Binder design against a Bradyrhizobium HTH HARE-type domain-containing protein

Target sequence: MADSALENAERRRDALAGEINALQQEIETKRKELERVKQFISDYMAFSSPTGELQFTLKPPPAPVAKKGKQTANPDRKIVGDHVERLLRKLGHPIPRDDLFMALKLDGVEIVGKDALMVLSTMMWRMQERFVRIPGKGYWLKWEPCPAVGYIPPPAPLMPPDYK

Starting binder sequence: QNLDMSMDQFFDYLAEMQRTGSLALARMLMPQLQEFMKENEDDDNKYVQETFSDVEKILKARLSQ

Structure prediction before any mutation:
């Protein structure tokens, strides 16, 4: 009886250690994602300043941001979709909505509105023939596999087969 | 019931309802849509308002079957 209580406590210790290790792996994954975002921002700023030494300026460069004056209407949904597809193919993994919004903005595709993230969500829903949202992972290409997250696309639509 | 359902989660369930024809999902989604519409009734974004209208039509059509 006392040995089973000790064994239960040791089992819980080992489980907690495993959970801590899993959390450390998640932290490492998020650090890598942060580095990719930092690289994206760095490339953006390098285009705006060819010197490459910009730690003295904190002002965002105005030129790589879409400078079409005040944008009063959202971009055409087809244009947004083409940019999203290009981003997803380049990254090779699903992108959460908030990250997608920022990546589009940095690519010169600014979604506007009182709640611009909601606007993006509605656009992606209307493009559900092209894109799918994978819960917990983000948006991906509907017809492309993504083995890293276990996504298997649906079968391509087919004409009804001619049976005898 | 507002369960902090994000717009992304709402559209996930909506896509599932459209795929399966689930009446239970349609019944769950209708009040959530009405909450989103109320929260955004001051939004002048025509794209958002047209989307809410289209989604409402989809849900009402399923609920009437």
């Amino acid at each position: 009886m006392a040995d089973s209580a000790l064994e239960n406590a040791e089992r819980r210790r080992d489980a907690l250690a495993g959970e801590i290790n899993a959390l450390q792996q998640e932290i490492e994954t998020k650090r890598k994602e942060l580095e990719r975002v930092k690289q994206f921002i760095s490339d953006y700023m390098a285009f705006s300043s060819p010197t490459g030494e910009l730690q003295f300026t904190l002002k965002p460069p105005p030129a790589p941001v879409a400078k079409k004056g005040k944008q009063t209407a959202n971009p055409d949904r087809k244009i947004v979709g083409d940019h999203v597809e290009r981003l997803l193919r380049k990254l090779g993994h699903p992108i959460p909505r908030d990250d997608l919004f920022m990546a589009l903005k940095l690519d010169g595709v600014e979604i506007v509105g009182k709640d611009a993230l909601m606007v993006l969500s509605t656009m992606m829903w209307r493009m559900q023939e092209r894109f799918v949202r994978i819960p917990g992972k983000g948006y991906w290409l509907k017809w492309e596999p993504c083995p890293a997250v276990g996504y298997i696309p649906p079968p391509a639509p087919l004409m009804p087969p001619d049976y005898k | 019931q507002n369960l902090d359902m994000s717009m992304d989660q709402f559209f996930d369930y909506l896509a599932e309802m459209q795929r399966t024809g689930s009446l239970a999902l349609a019944r769950m989604l209708m009040p959530q849509l009405q909450e989103f519409m109320k929260e955004n009734e001051d939004d002048d974004n025509k794209y958002v308002q047209e989307t809410f209208s289209d989604v409402e039509k989809i849900l009402k059509a399923r609920l009437s079957q």

All structures and outcomes described here are computed predictions, not experimental measurements.

Once aspartate 4 to asparagine and phenylalanine 11 to leucine are introduced, the starting design becomes a tighter binder in the model. Leu11, in the binder's first helix, keeps the phenylalanine's contact with target Trp125 but gives up Ser121 and Thr122. Position 4 makes no lasting contact either way. The binder shifts, bringing its Phe36 against target Met118 and its Asn45 against Val119, so the gain may come from this reseating. This mutant becomes the incumbent.

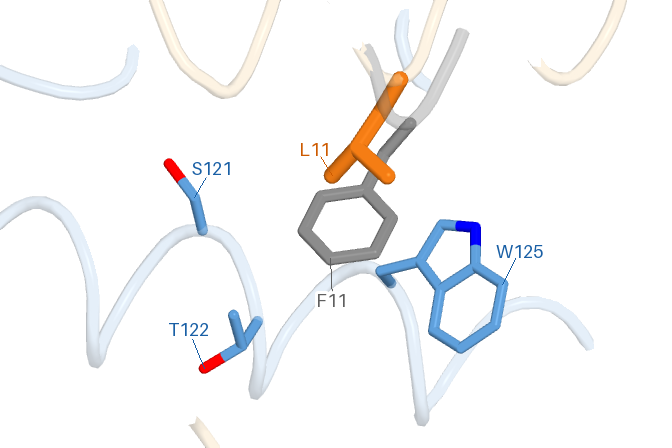
Phenylalanine 11 to leucine beside target Ser121, Thr122 and Trp125, with the old side chain gray, the new one orange and target residues blue. Dashes in these pictures mark polar contacts in a single prediction; the text counts only contacts that most of the models share.

Binding-wise, the mutant with glutamine 9 to glycine, aspartate 44 to glutamate and tyrosine 47 to leucine is predicted to be impaired. Leu47, in the third helix, lies against target Thr122, Met123 and Arg126 but loses the tyrosine's contact with Arg77. Gly9 only grazes target Arg133, and position 44 stays clear. Losing Arg77 may matter, as may putting a flexible glycine in a helix.

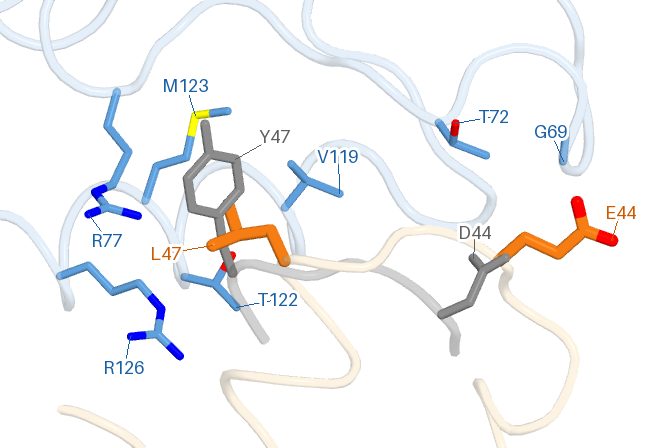
Tyrosine 47 to leucine and aspartate 44 to glutamate, with target Arg77, Thr122, Met123 and Arg126.

For binding to the target, combining aspartate 8 to glutamate, leucine 11 to isoleucine and isoleucine 58 to tyrosine is predicted to be highly detrimental. No reliable complex emerges. In the incumbent, Asp8 forms salt bridges with target Arg97 and Arg133 and hydrogen bonds with Ser121 and Tyr139, while Leu11 and Ile58 rest on Trp125. A longer acid may not fit that network, but both tryptophan contacts are altered too.

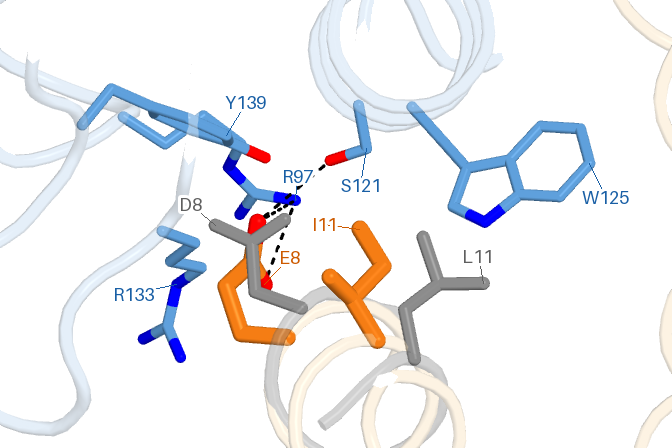
Aspartate 8 to glutamate and leucine 11 to isoleucine, with target Arg97, Ser121, Trp125, Arg133 and Tyr139.

Substituting aspartate 8 to tyrosine, valine 48 to tyrosine and isoleucine 58 to valine greatly weakens predicted binding. Again the model cannot place the binder with confidence. The mutant removes the charge facing the two target arginines, puts a large ring where valine fits against target Met118 and Val119, and shortens a side chain on Trp125. Any of these could be responsible.

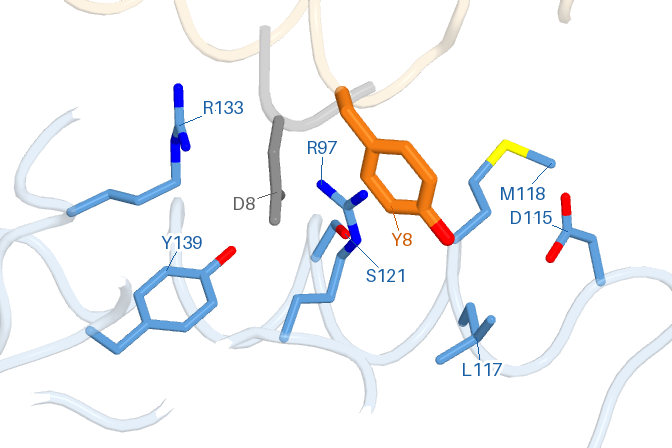
Aspartate 8 to tyrosine, with target Arg97, Ser121, Arg133 and Tyr139.

Next come phenylalanine 36 to tryptophan, asparagine 45 to aspartate and tyrosine 47 to aspartate: probably tighter than the incumbent, by prediction. Asp47 turns a packing contact with target Arg77 into a salt bridge and still touches Met123. Asp45, in a loop, keeps target Val119 and adds a hydrogen bond to Asn74, while Trp36 stays on Met118. In the shifted pose, binder Glu50 gains a backbone hydrogen bond with target Arg126. The added polar pairing plausibly helps, and all three substitutions carry forward.

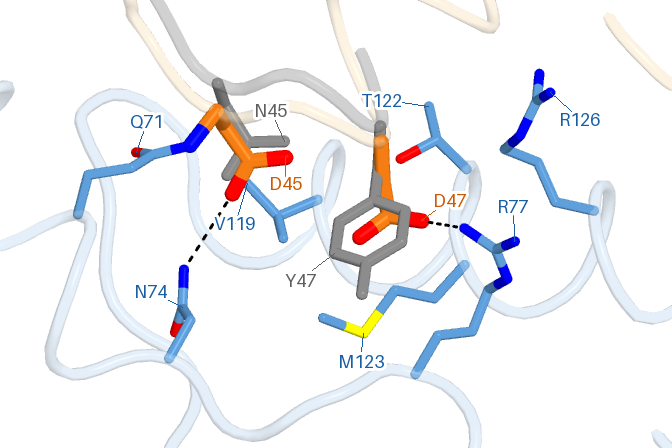
Tyrosine 47 to aspartate and asparagine 45 to aspartate, with target Asn74, Arg77, Val119 and Met123.

With leucine 11 to aspartate and glutamate 39 to arginine introduced, the design becomes a weaker binder in the model. Asp11 abandons target Ser121 and Trp125 for salt bridges with Arg97 and Arg133, and binder Asp8 loses its hydrogen bond to Ser121. Position 39 keeps its backbone hydrogen bond with target Lys114, though it now shares that lysine's charge. The extra salt bridges apparently do not compensate for the lost hydrophobic contact and the other changes.

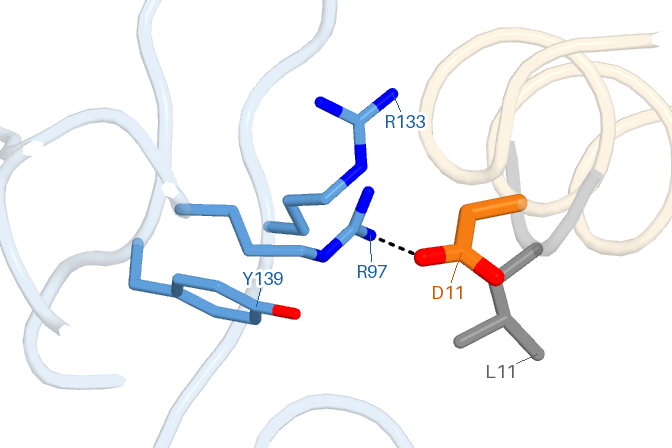
Leucine 11 to aspartate, with the old binder overlaid on the new pose near target Arg97, Arg133 and Tyr139.

The mutant carrying aspartate 8 to arginine, glutamate 39 to isoleucine and aspartate 45 to glutamate has severely impaired predicted binding. Ile39 and Glu45 preserve their predecessors' contacts. Arg8, however, loses the aspartate's salt bridges and hydrogen bonds and brings positive charge close to target Arg97 and Arg133, making repulsion the likeliest explanation.

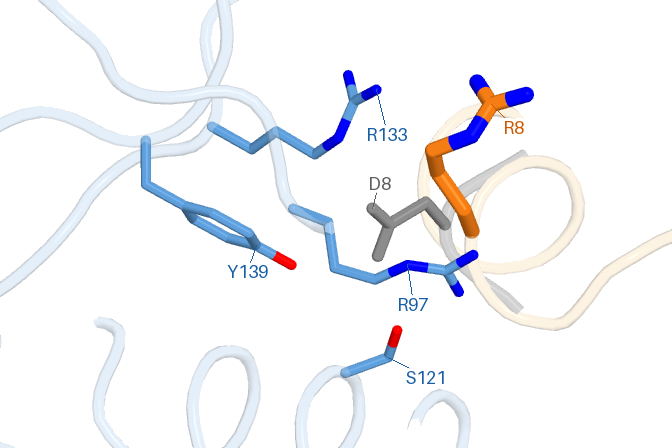
Aspartate 8 to arginine, with target Arg97, Ser121, Arg133 and Tyr139.

The combination of glutamate 41 to lysine, aspartate 43 to threonine and aspartate 47 to tyrosine is computed to be very detrimental to binding. Tyr47 touches target Arg77 and Met123 but cannot form the salt bridge, and binder Glu50 loses its backbone bond with target Arg126. Position 41 has no steady partner, and Thr43 loses faint contacts with target Gln71 and Lys114. Removing three acids near a basic surface may add up to the loss.

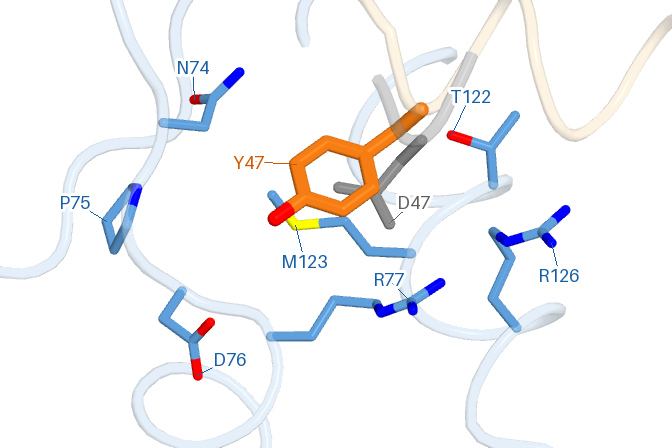
Aspartate 47 to tyrosine, with target Arg77, Met123 and Arg126.

Changing leucine 11 to phenylalanine, aspartate 43 to asparagine and aspartate 47 to asparagine strengthens predicted binding. Phe11 covers target Ser121 and Trp125, as the leucine does, and Asn43 brushes Lys114 and Asp115. Asn47 trades the salt bridge with target Arg77 for a hydrogen bond and adds Thr122, suggesting that a small polar residue suffices here. The pose shifts: binder Asp12 meets target Pro135, Asn40 meets Met118 and Asp42 pairs with Lys114, while Asp8 lets go of Arg97 and Ser121. No single substitution can take the credit, and this mutant is the new incumbent.

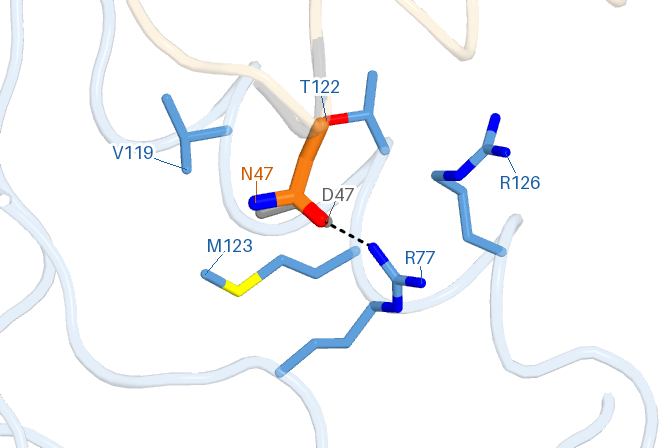
Aspartate 47 to asparagine, with the old binder overlaid on the new pose near target Arg77, Thr122 and Met123.

Taking asparagine 2 to lysine, asparagine 47 to aspartate and valine 48 to tyrosine together, the prediction is much looser binding than the incumbent's. Lys2 loses only a glancing contact with target Glu53, and Asp47 restores the Arg77 salt bridge. Tyr48 keeps target Met118 but loses Val119, and binder Glu50 loses its salt bridge with target Arg126 as the pose moves. Since Asp47 is tolerated in an earlier incumbent, the bulky Tyr48 is the main suspect.

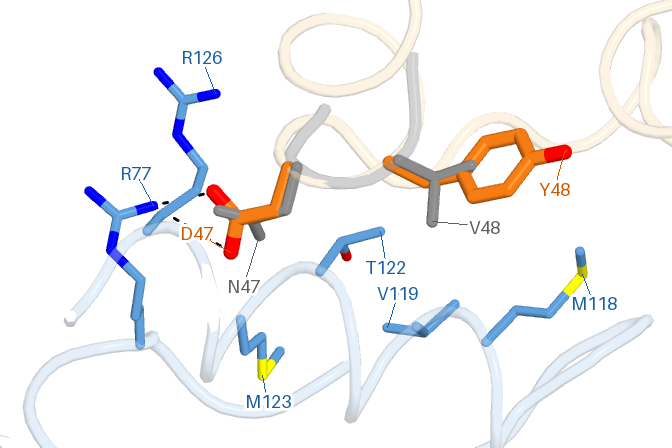
Asparagine 47 to aspartate and valine 48 to tyrosine, with the old binder overlaid on the new pose near target Arg77, Met118 and Val119.

Once valine 48 to threonine and aspartate 54 to phenylalanine are introduced, the binder is modelled as far weaker. Threonine is about valine's size but polar, and it only skims target Met118, Val119 and Thr122. Phe54 stays on target Trp125 but forfeits the salt bridge with Arg126. Each substitution seems to remove chemistry that its site favors.

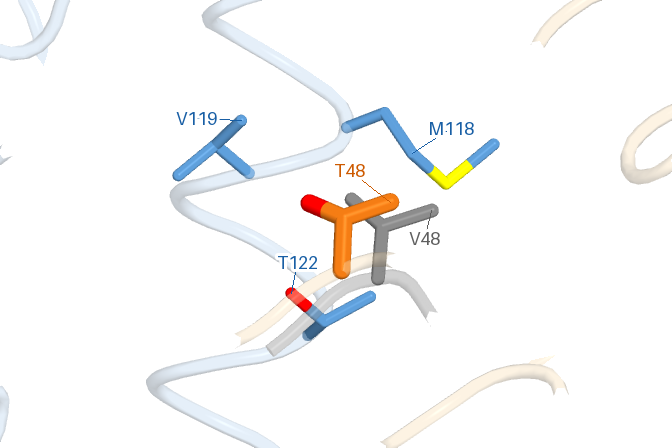
Valine 48 to threonine, with target Met118, Val119 and Thr122.

Binding-wise, the mutant with asparagine 47 to isoleucine, glutamate 50 to aspartate and phenylalanine 52 to leucine is expected to be heavily impaired. Ile47 lies against target Thr122, Met123 and Arg126 but cannot hydrogen bond to Arg77. The shorter Asp50 retains the backbone bond with target Arg126 without the salt bridge, and Leu52 no longer reaches Met118. Three simultaneous losses along the third helix plausibly explain the drop.

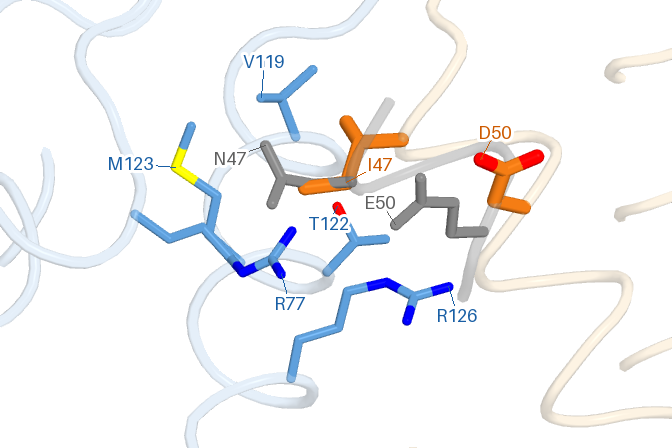
Asparagine 47 to isoleucine and glutamate 50 to aspartate, with target Arg77, Thr122, Met123 and Arg126.

For binding to the target, tyrosine 13 to glutamine, leucine 25 to serine and phenylalanine 52 to isoleucine are together predicted to be detrimental. Positions 13 and 25 have no stable target contact before or after. Ile52, like leucine, falls away from target Met118, suggesting that the ring's reach matters, although the other two substitutions could affect the binder's own fold.

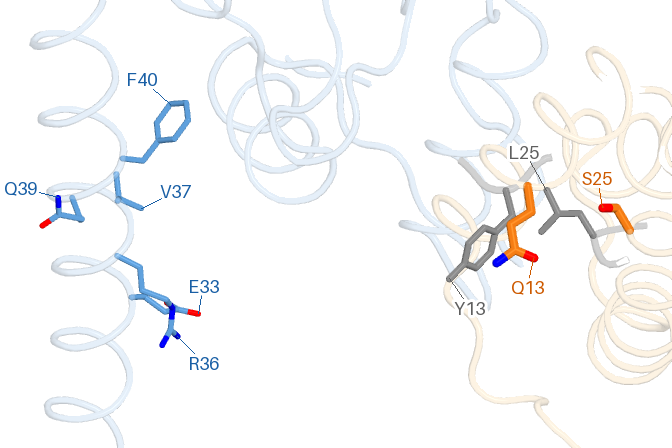
Tyrosine 13 to glutamine and leucine 25 to serine, with target Glu33, Arg36, Val37, Gln39 and Phe40.

Substituting aspartate 12 to leucine, glutamate 16 to leucine and glutamate 50 to tyrosine sharply weakens predicted binding. The model finds no dependable arrangement. In the incumbent, Asp12 pairs with target Arg133 and Glu50 with Arg126, while Glu16 has no steady partner. Losing salt bridges on two different helices is a likely cause.

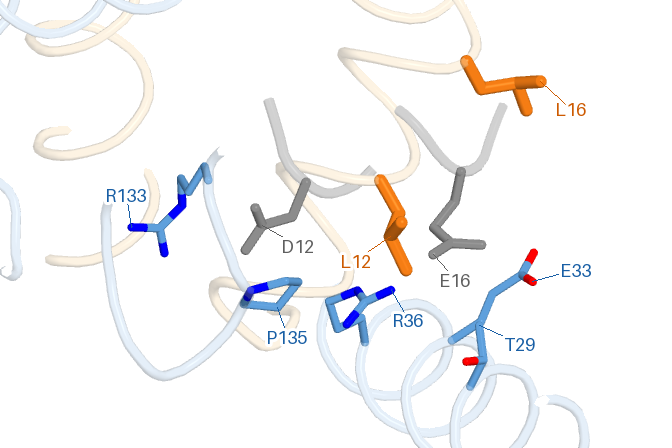
Aspartate 12 to leucine and glutamate 16 to leucine, overlaid on the incumbent's pose with target Arg133 and Pro135.

Next are asparagine 4 to glutamine, leucine 25 to glycine and glutamate 35 to alanine: probably indistinguishable from the incumbent in predicted binding. Gln4 gains a backbone hydrogen bond with target Thr57 and touches Lys59, and binder Asp8 regains target Arg97 and Ser121. Positions 25 and 35 remain out of contact. The added contacts bring no clear benefit, so the incumbent stays.

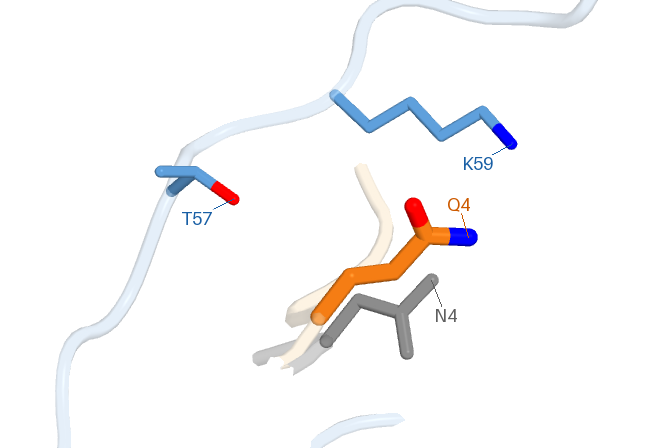
Asparagine 4 to glutamine, with the old binder overlaid on the new pose near target Thr57 and Lys59.

With glutamine 1 to tyrosine, glutamate 16 to tyrosine and asparagine 40 to leucine introduced, the design becomes a weaker predicted binder. Neither tyrosine engages the target. Leu40, in the second helix, adds target Lys114 to the existing Met118 contact, but the pose shifts, parting binder Val48 from Met118 and binder Asp12 from target Pro135. The leucine may disturb packing that its neighbors already provide.

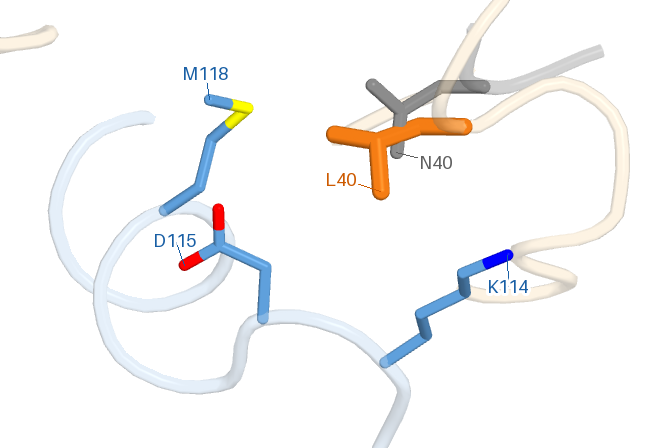
Asparagine 40 to leucine, with target Lys114, Asp115 and Met118.

The best design is the incumbent from the ninth mutant, predicted to bind far better than the start and with a confidently modelled interface. Its net substitutions are aspartate 4 to asparagine, phenylalanine 36 to tryptophan, aspartate 43 to asparagine, asparagine 45 to aspartate and tyrosine 47 to asparagine.

Final binder sequence: QNLNMSMDQFFDYLAEMQRTGSLALARMLMPQLQEWMKENEDNDDKNVQETFSDVEKILKARLSQ

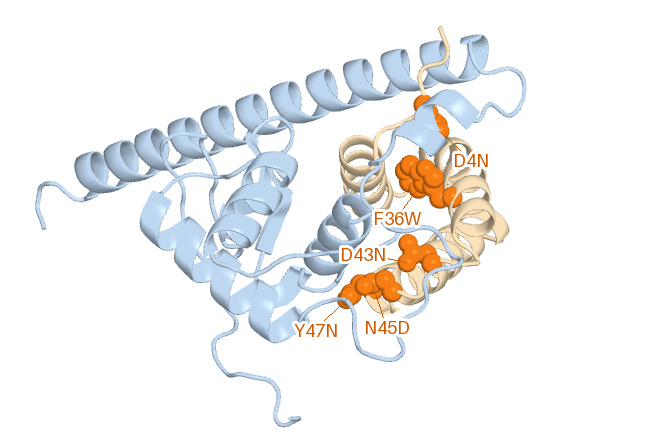
The final complex, with the target pale blue, the binder pale orange and side chains that differ from the start as orange spheres.

Although no substitution is tested alone, the predictions favor hydrophobic cover on two target patches. Target Trp125 takes binder Phe11 (or leucine), Leu14, Val55 and Ile58. Target Met118 and Val119 take a compact, nonpolar Val48, with binder Met7, Trp36 and Phe52 adding cover on Met118.

Around these patches, the predictions favor acids facing basic residues: binder Asp8 and Asp12 at target Arg133, Glu50 and Asp54 at Arg126, and Asp42 at Lys114. They also favor binder Asp45 beside target Asn74 and a small polar residue at binder position 47, asparagine or aspartate, for target Arg77. On this evidence, avoid replacing Asp8, even with glutamate, stripping the other interface acids, putting charge at position 11, making position 48 bulky or polar, shrinking Phe52, or making position 47 hydrophobic.